Shaping a nanobody against a lectin from Trametes cubensis

The surface our nanobody covers on this Trametes cubensis lectin is built mostly from beta strands, with a few loop residues alongside. It mixes small nonpolar side chains with polar and charged ones.

The target sequence is: MSGRFVVVNNSSAPVYAFVSKYSYAQGSDAWYSIPAGAADVWARDNWELIAFTIGDDNRAGVYVKVNKTVIYNSISDLVIVN

The starting nanobody is: QVQLVESGGGLVQAGGSLRLSCAVSGRTDDILLFGWFRQAPGKEREFVAGILSNGAYSYVADSAKGRFTISRDNAKNSVYLQMDSLKPEDTALYYCAASETLGRIVNRPASEFDYWGQGTQVTVSS

The predicted pose of the binder on its target:
Amino acid sequence: MSGRFVVVNNSSAPVYAFVSKYSYAQGSDAWYSIPAGAADVWARDNWELIAFTIGDDNRAGVYVKVNKTVIYNSISDLVIVN
Amino acid sequence: QVQLVESGGGLVQAGGSLRLSCAVSGRTDDILLFGWFRQAPGKEREFVAGILSNGAYSYVADSAKGRFTISRDNAKNSVYLQMDSLKPEDTALYYCAASETLGRIVNRPASEFDYWGQGTQVTVSS
């Protein structure tokens, strides 16, 4: 089975998340809004770039091994956990 | 088919503690989220806590924050609700729930969970 990423929005406002699809051509690399206190899941096979935005200048990103959970606390506070 | 069985309920005095357990069995590979709910007589089922199936993130409702802790033990296929500093208003039938989808975690509606246990009674006396 392919692996996955979970992204959790642990902030008080919506955030847009992007997960690249270099490892999984059938995946989506669109920006998705994640409401405050919500999470979403992406199917991927390997390392991917994960980016966040709350506006044009407020962006952050990480390069993450598959099967990790990325917790968004703010543009300056991203936590990668198993 | 996923089955959830709660245990650990009982009668306890105010200020006391209980640990609820939810044994999870069946086809569990697709479960992404677990939750605890409670229902007092004459009231609607109320969200208490939620946890990702991998244990990486959890949330406890404001009414129980600082007093209750949700945790996950993958090795034992169990979800726990540690309840400390119990109050009479915590008296309710407590339900374990599971979902194959994510989305809202914080205060997730009961209608968004796919599987439910039969509940375990918690009674807190003054």

All the structures and effects here are computed, and none has been confirmed by experiment. Numbering runs sequentially along each chain and follows no antibody scheme.

At the start, the binder's CDR2 has Asn54 hydrogen bonded to target Thr69, and Ala56 resting on the same threonine. Binder Tyr57 lies against target Val8 and Asn10, with a hydrogen bond to the latter. In CDR3, Leu102 meets target Val6, Ala39 and Asp40. This loop also makes backbone-to-backbone hydrogen bonds, from Gly103 to target Ala39 and from Ile105 and Val106 to target Gly37. This design is our first running best.

We begin in CDR2 with A56V and Y57T together, and computed binding falls steeply. The variant has no reliable placement on the lectin. Threonine probably cannot cover target Val8 and Asn10 as the ring does, and valine may crowd target Thr69, but we cannot separate the two effects.

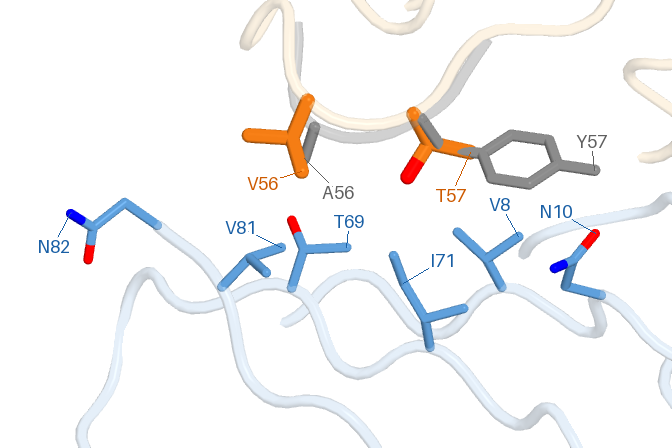
A56V and Y57T laid onto the earlier pose near target Val8, Asn10 and Thr69, with old side chains gray, new ones orange and target residues blue. Each close-up shows one of several predicted models, with close polar atoms joined by dashes; the text counts only contacts that most of the models share.

Next, G103S in CDR3 is predicted to impair binding severely. Glycine holds its backbone against target Ala39, whereas serine leaves the pose uncertain. Such a close approach may leave no room for even a small side chain.

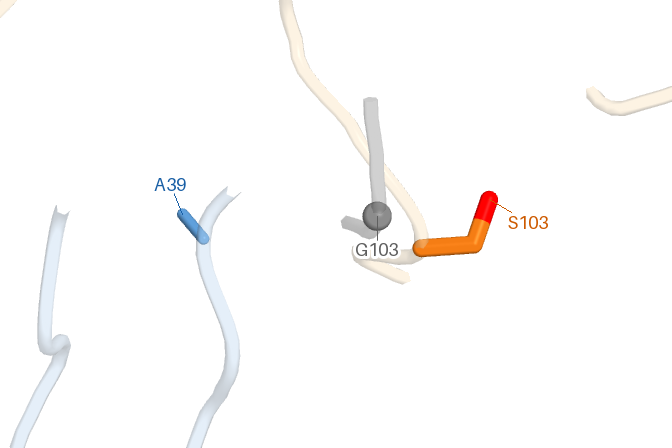
G103S beside target Ala39.

With G103R at the same position, computed binding again goes far down. Arginine could in principle pair with nearby target Asp40, but no convincing complex emerges, and we keep glycine.

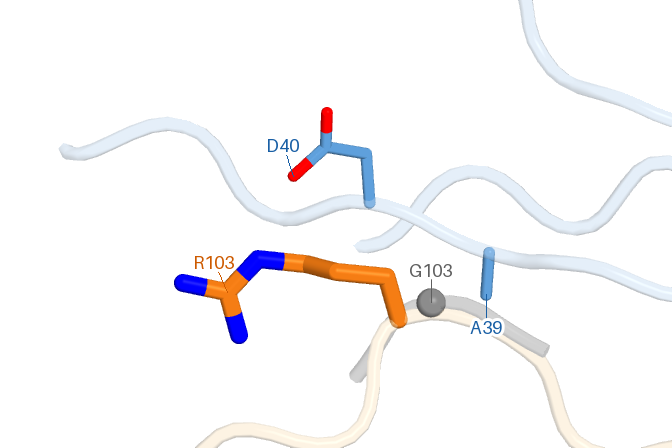
G103R laid onto the earlier pose, with target Ala39 and Asp40.

One residue earlier, L102I leaves predicted binding about the same. Isoleucine touches target Val6, Ala39 and Asp40 just as leucine does, so this patch seems to accept either shape. Leucine stays.

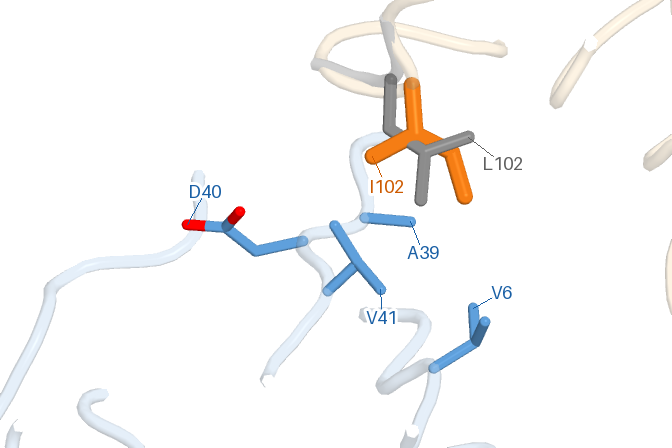
L102I among target Val6, Ala39, Asp40 and Val41.

Over in CDR1, L32M is predicted to improve binding. Leucine only grazes target Arg4 and Val41, and methionine grazes Arg4 alone, but binder Leu102 now settles against target Val41. The gain may therefore be indirect, with flexible methionine letting CDR3 fit more closely. This becomes the running best.

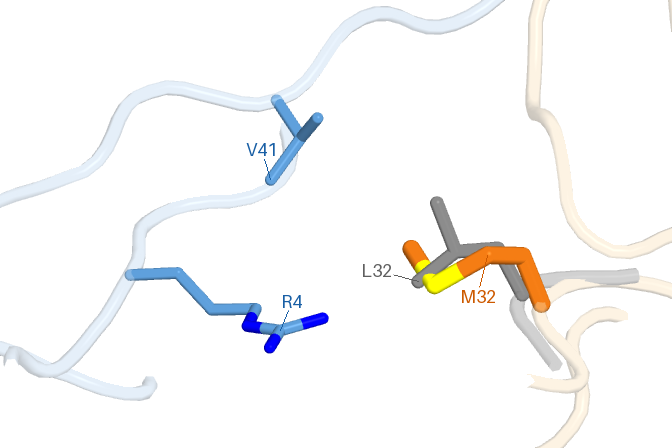
L32M near target Arg4 and Val41.

In CDR2, L52S sends computed binding sharply down. Leucine merely brushes target Val6, Val8 and Thr69, yet with serine the binder cannot be placed reliably. Perhaps leucine supports the shape of the binding loops, so a lightly touching residue need not be free to change.

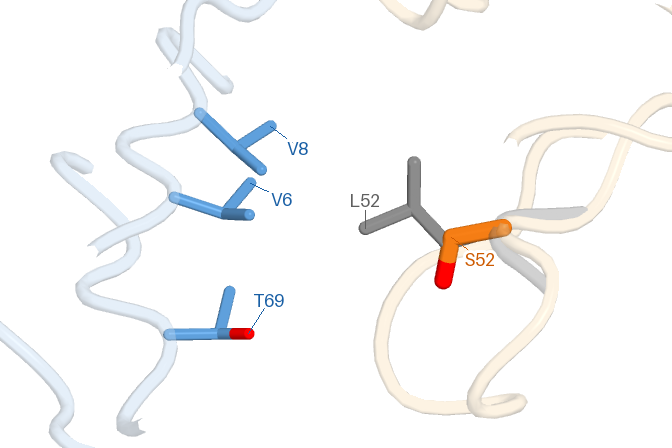
L52S laid onto the earlier pose, with target Val6, Val8 and Thr69.

Back in CDR3, G103E brings a large drop in predicted binding. The backbone bond to target Ala39 gives way to an uncertain pose. Since glutamate fares like arginine and serine, charge is unlikely to be the main cause.

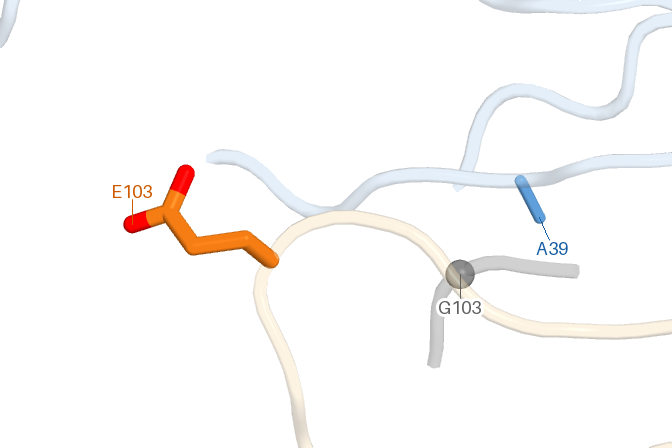
G103E laid onto the earlier pose, beside target Ala39.

The CDR2 edit A56F is predicted to impair binding. In the running best, alanine sits against target Thr69 and Val81. Phenylalanine keeps Val81 and reaches the target's terminal Asn82, but gives up Thr69, which suggests the ring is too big for alanine's place.

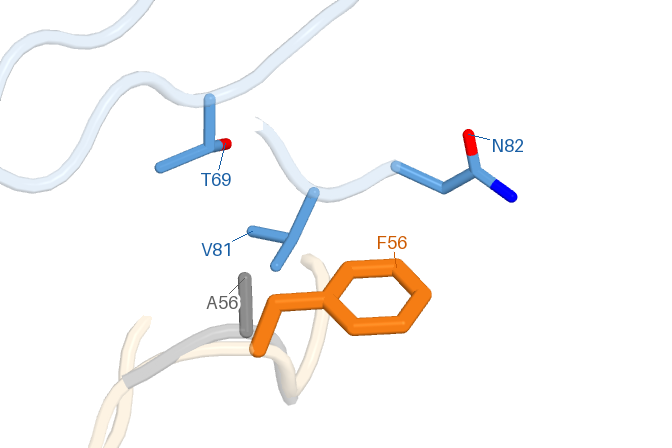
A56F with target Thr69, Val81 and Asn82.

Now we pair M32E with Y57F, and computed binding goes up. Where methionine hardly reaches target Arg4, glutamate forms a salt bridge with it. Phenylalanine keeps tyrosine's contacts with target Val8, Asn10 and Ile71, while losing the hydrogen bond to Asn10. The new charge pair is a plausible reason for the gain, though neither edit is tested alone. Both enter the running best.

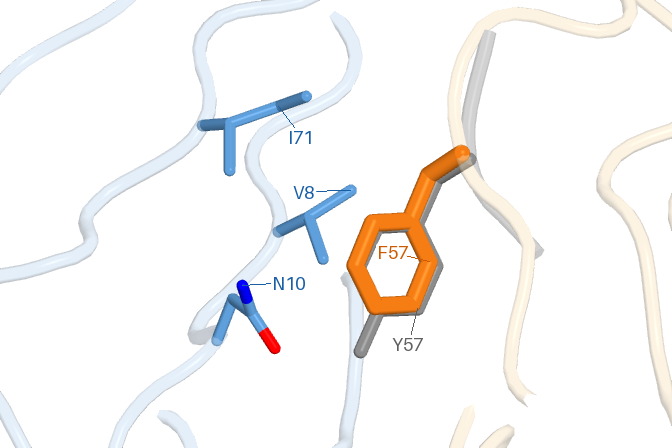
Y57F against target Val8, Asn10 and Ile71.

D29F, in CDR1, makes no real difference to predicted binding. Neither side chain has a lasting contact with the lectin, which probably explains why so large a chemical change matters so little. We keep aspartate.

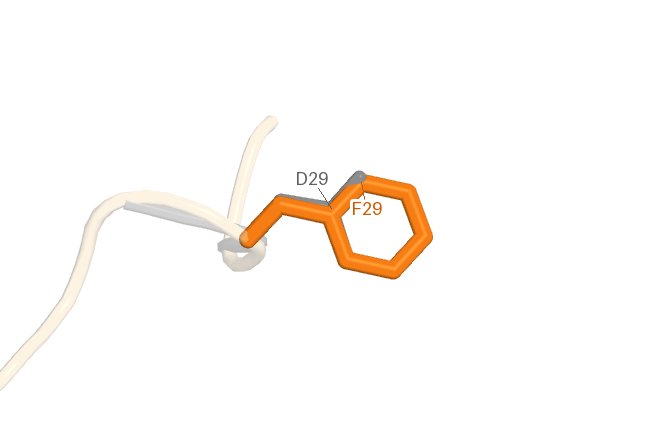
D29F, with no target residue close enough to draw.

With V106I in CDR3, computed binding holds about level. Both residues rest on target Gly37 and bond to it through the backbone. Binder Ile105 picks up a contact with target Val8, but without evident benefit, and the running best is unchanged.

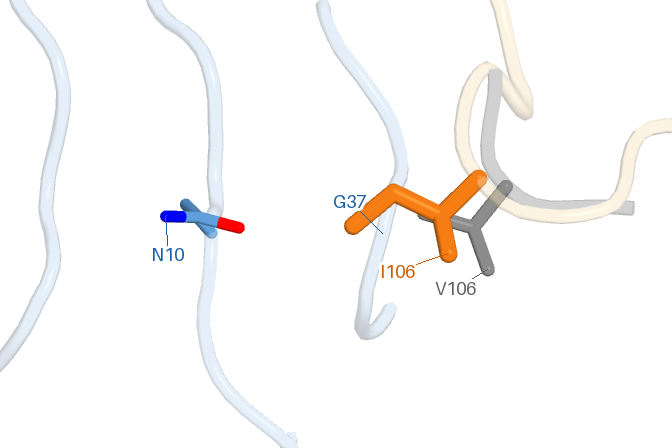
V106I near target Asn10 and Gly37.

Combining N54A with I105F is predicted to impair binding greatly. Alanine loses the hydrogen bond to target Thr69 and only skims target Asn82, while binder Ala56 also comes off Thr69. Binder Phe105 keeps the backbone bond and spreads over target Val8, Gly37, Ala38 and Ala39. That wider contact may fail to repay a loosened CDR2, or the ring may itself shift the binder; this variant cannot tell us which.

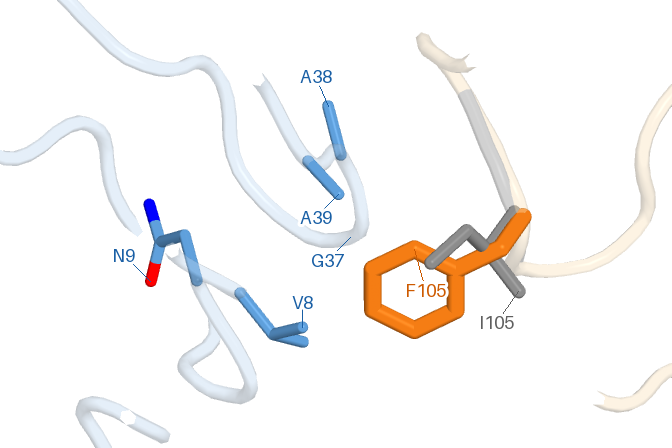
I105F with target Val8, Gly37, Ala38 and Ala39.

G103D puts aspartate opposite target Ala39, and computed binding plunges. Once more there is no dependable pose. Every replacement tried here behaves alike, suggesting that the backbone bond needs either glycine's tiny size or the backbone angles it allows.

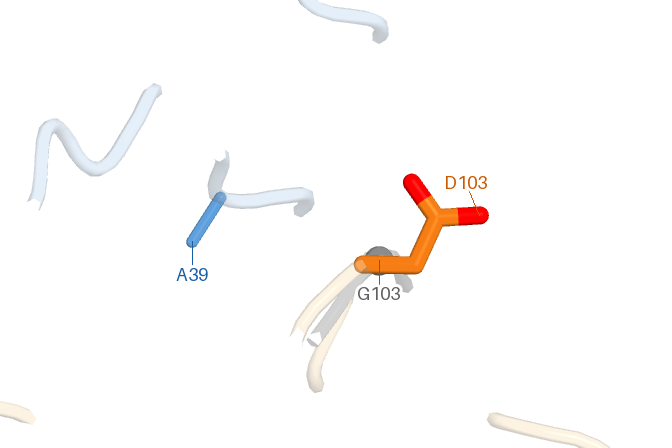
G103D laid onto the earlier pose, next to target Ala39.

N54W and V106F, made together, are predicted to improve binding. Tryptophan preserves the hydrogen bond to target Thr69 and adds packing against target Val6. Phenylalanine preserves the contacts with target Gly37 and extends to target Asn10. Meanwhile, binder Ala56 loses target Val81, and binder Leu102 loses target Asp40. Each ring seems to cover more surface while sparing an existing hydrogen bond, though we cannot divide the credit. Both are carried forward.

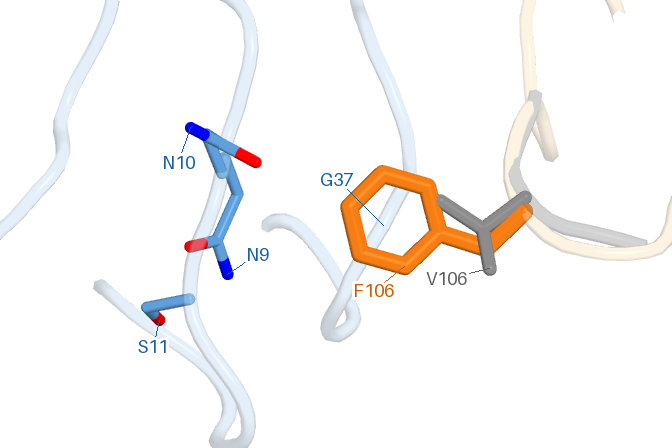
V106F with target Asn9, Asn10, Ser11 and Gly37.

When L52I comes with R104G, computed binding goes far down. Both original residues touch the target only lightly, Leu52 at target Val8 and Thr69, and Arg104 at target Gly37 and Ala38. Those contacts do not explain why the variant has no clear pose. Either edit might disturb the shape of its loop.

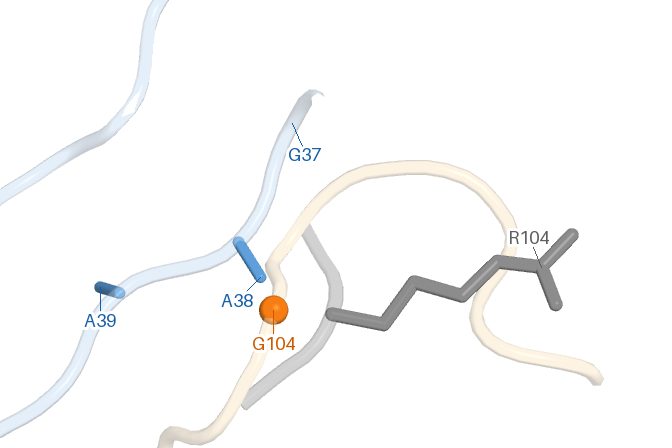
R104G laid onto the earlier pose, with target Gly37, Ala38 and Ala39.

In CDR3, F106D is predicted to impair binding. Aspartate keeps the backbone bond and packing at target Gly37 but loses target Asn10. As a single edit, this supports a useful role for the ring, although the added charge may carry its own cost.

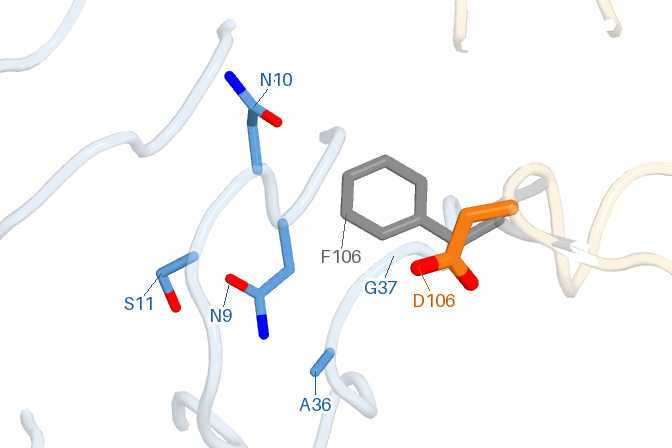
F106D near target Asn10, Ala36 and Gly37.

The best design overall therefore carries L32E, N54W, Y57F and V106F relative to the start. Its computed binding is far better, and its interface is predicted with confidence.

Its sequence is: QVQLVESGGGLVQAGGSLRLSCAVSGRTDDIELFGWFRQAPGKEREFVAGILSWGAFSYVADSAKGRFTISRDNAKNSVYLQMDSLKPEDTALYYCAASETLGRIFNRPASEFDYWGQGTQVTVSS

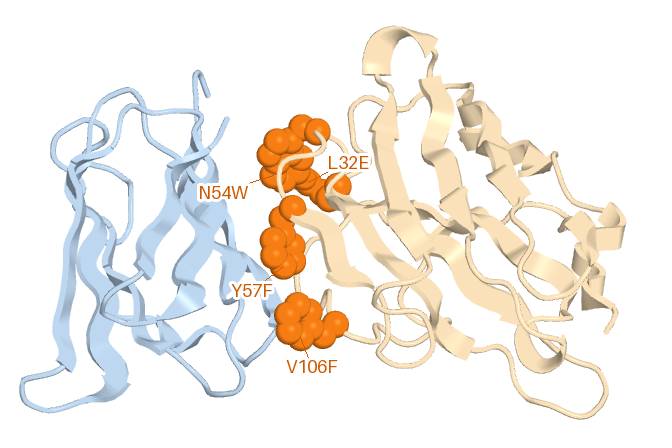
The whole final complex, with the target pale blue, the binder pale orange and side chains that differ from the start as orange spheres.

So what does this lectin want from a binder? The predictions favor a CDR3 that pairs backbone to backbone with the target, Gly103 with target Ala39, and Ile105 and Phe106 with target Gly37. Around that pairing, they favor leucine or isoleucine at binder position 102, over target Val6 and Ala39, and an aromatic ring at 106 that reaches target Asn10.

In CDR2, they favor a small residue at 56 against target Thr69. On the evidence of paired edits, they also favor a residue at 54 that hydrogen bonds to that threonine, as tryptophan does while covering target Val6, a ring at 57 over target Val8, Asn10 and Ile71, and a CDR1 glutamate at 32 facing target Arg4.

They argue against replacing binder Gly103, putting a bulky ring at 56 or placing aspartate at 106. They also favor keeping binder Leu52, however little of the target it touches.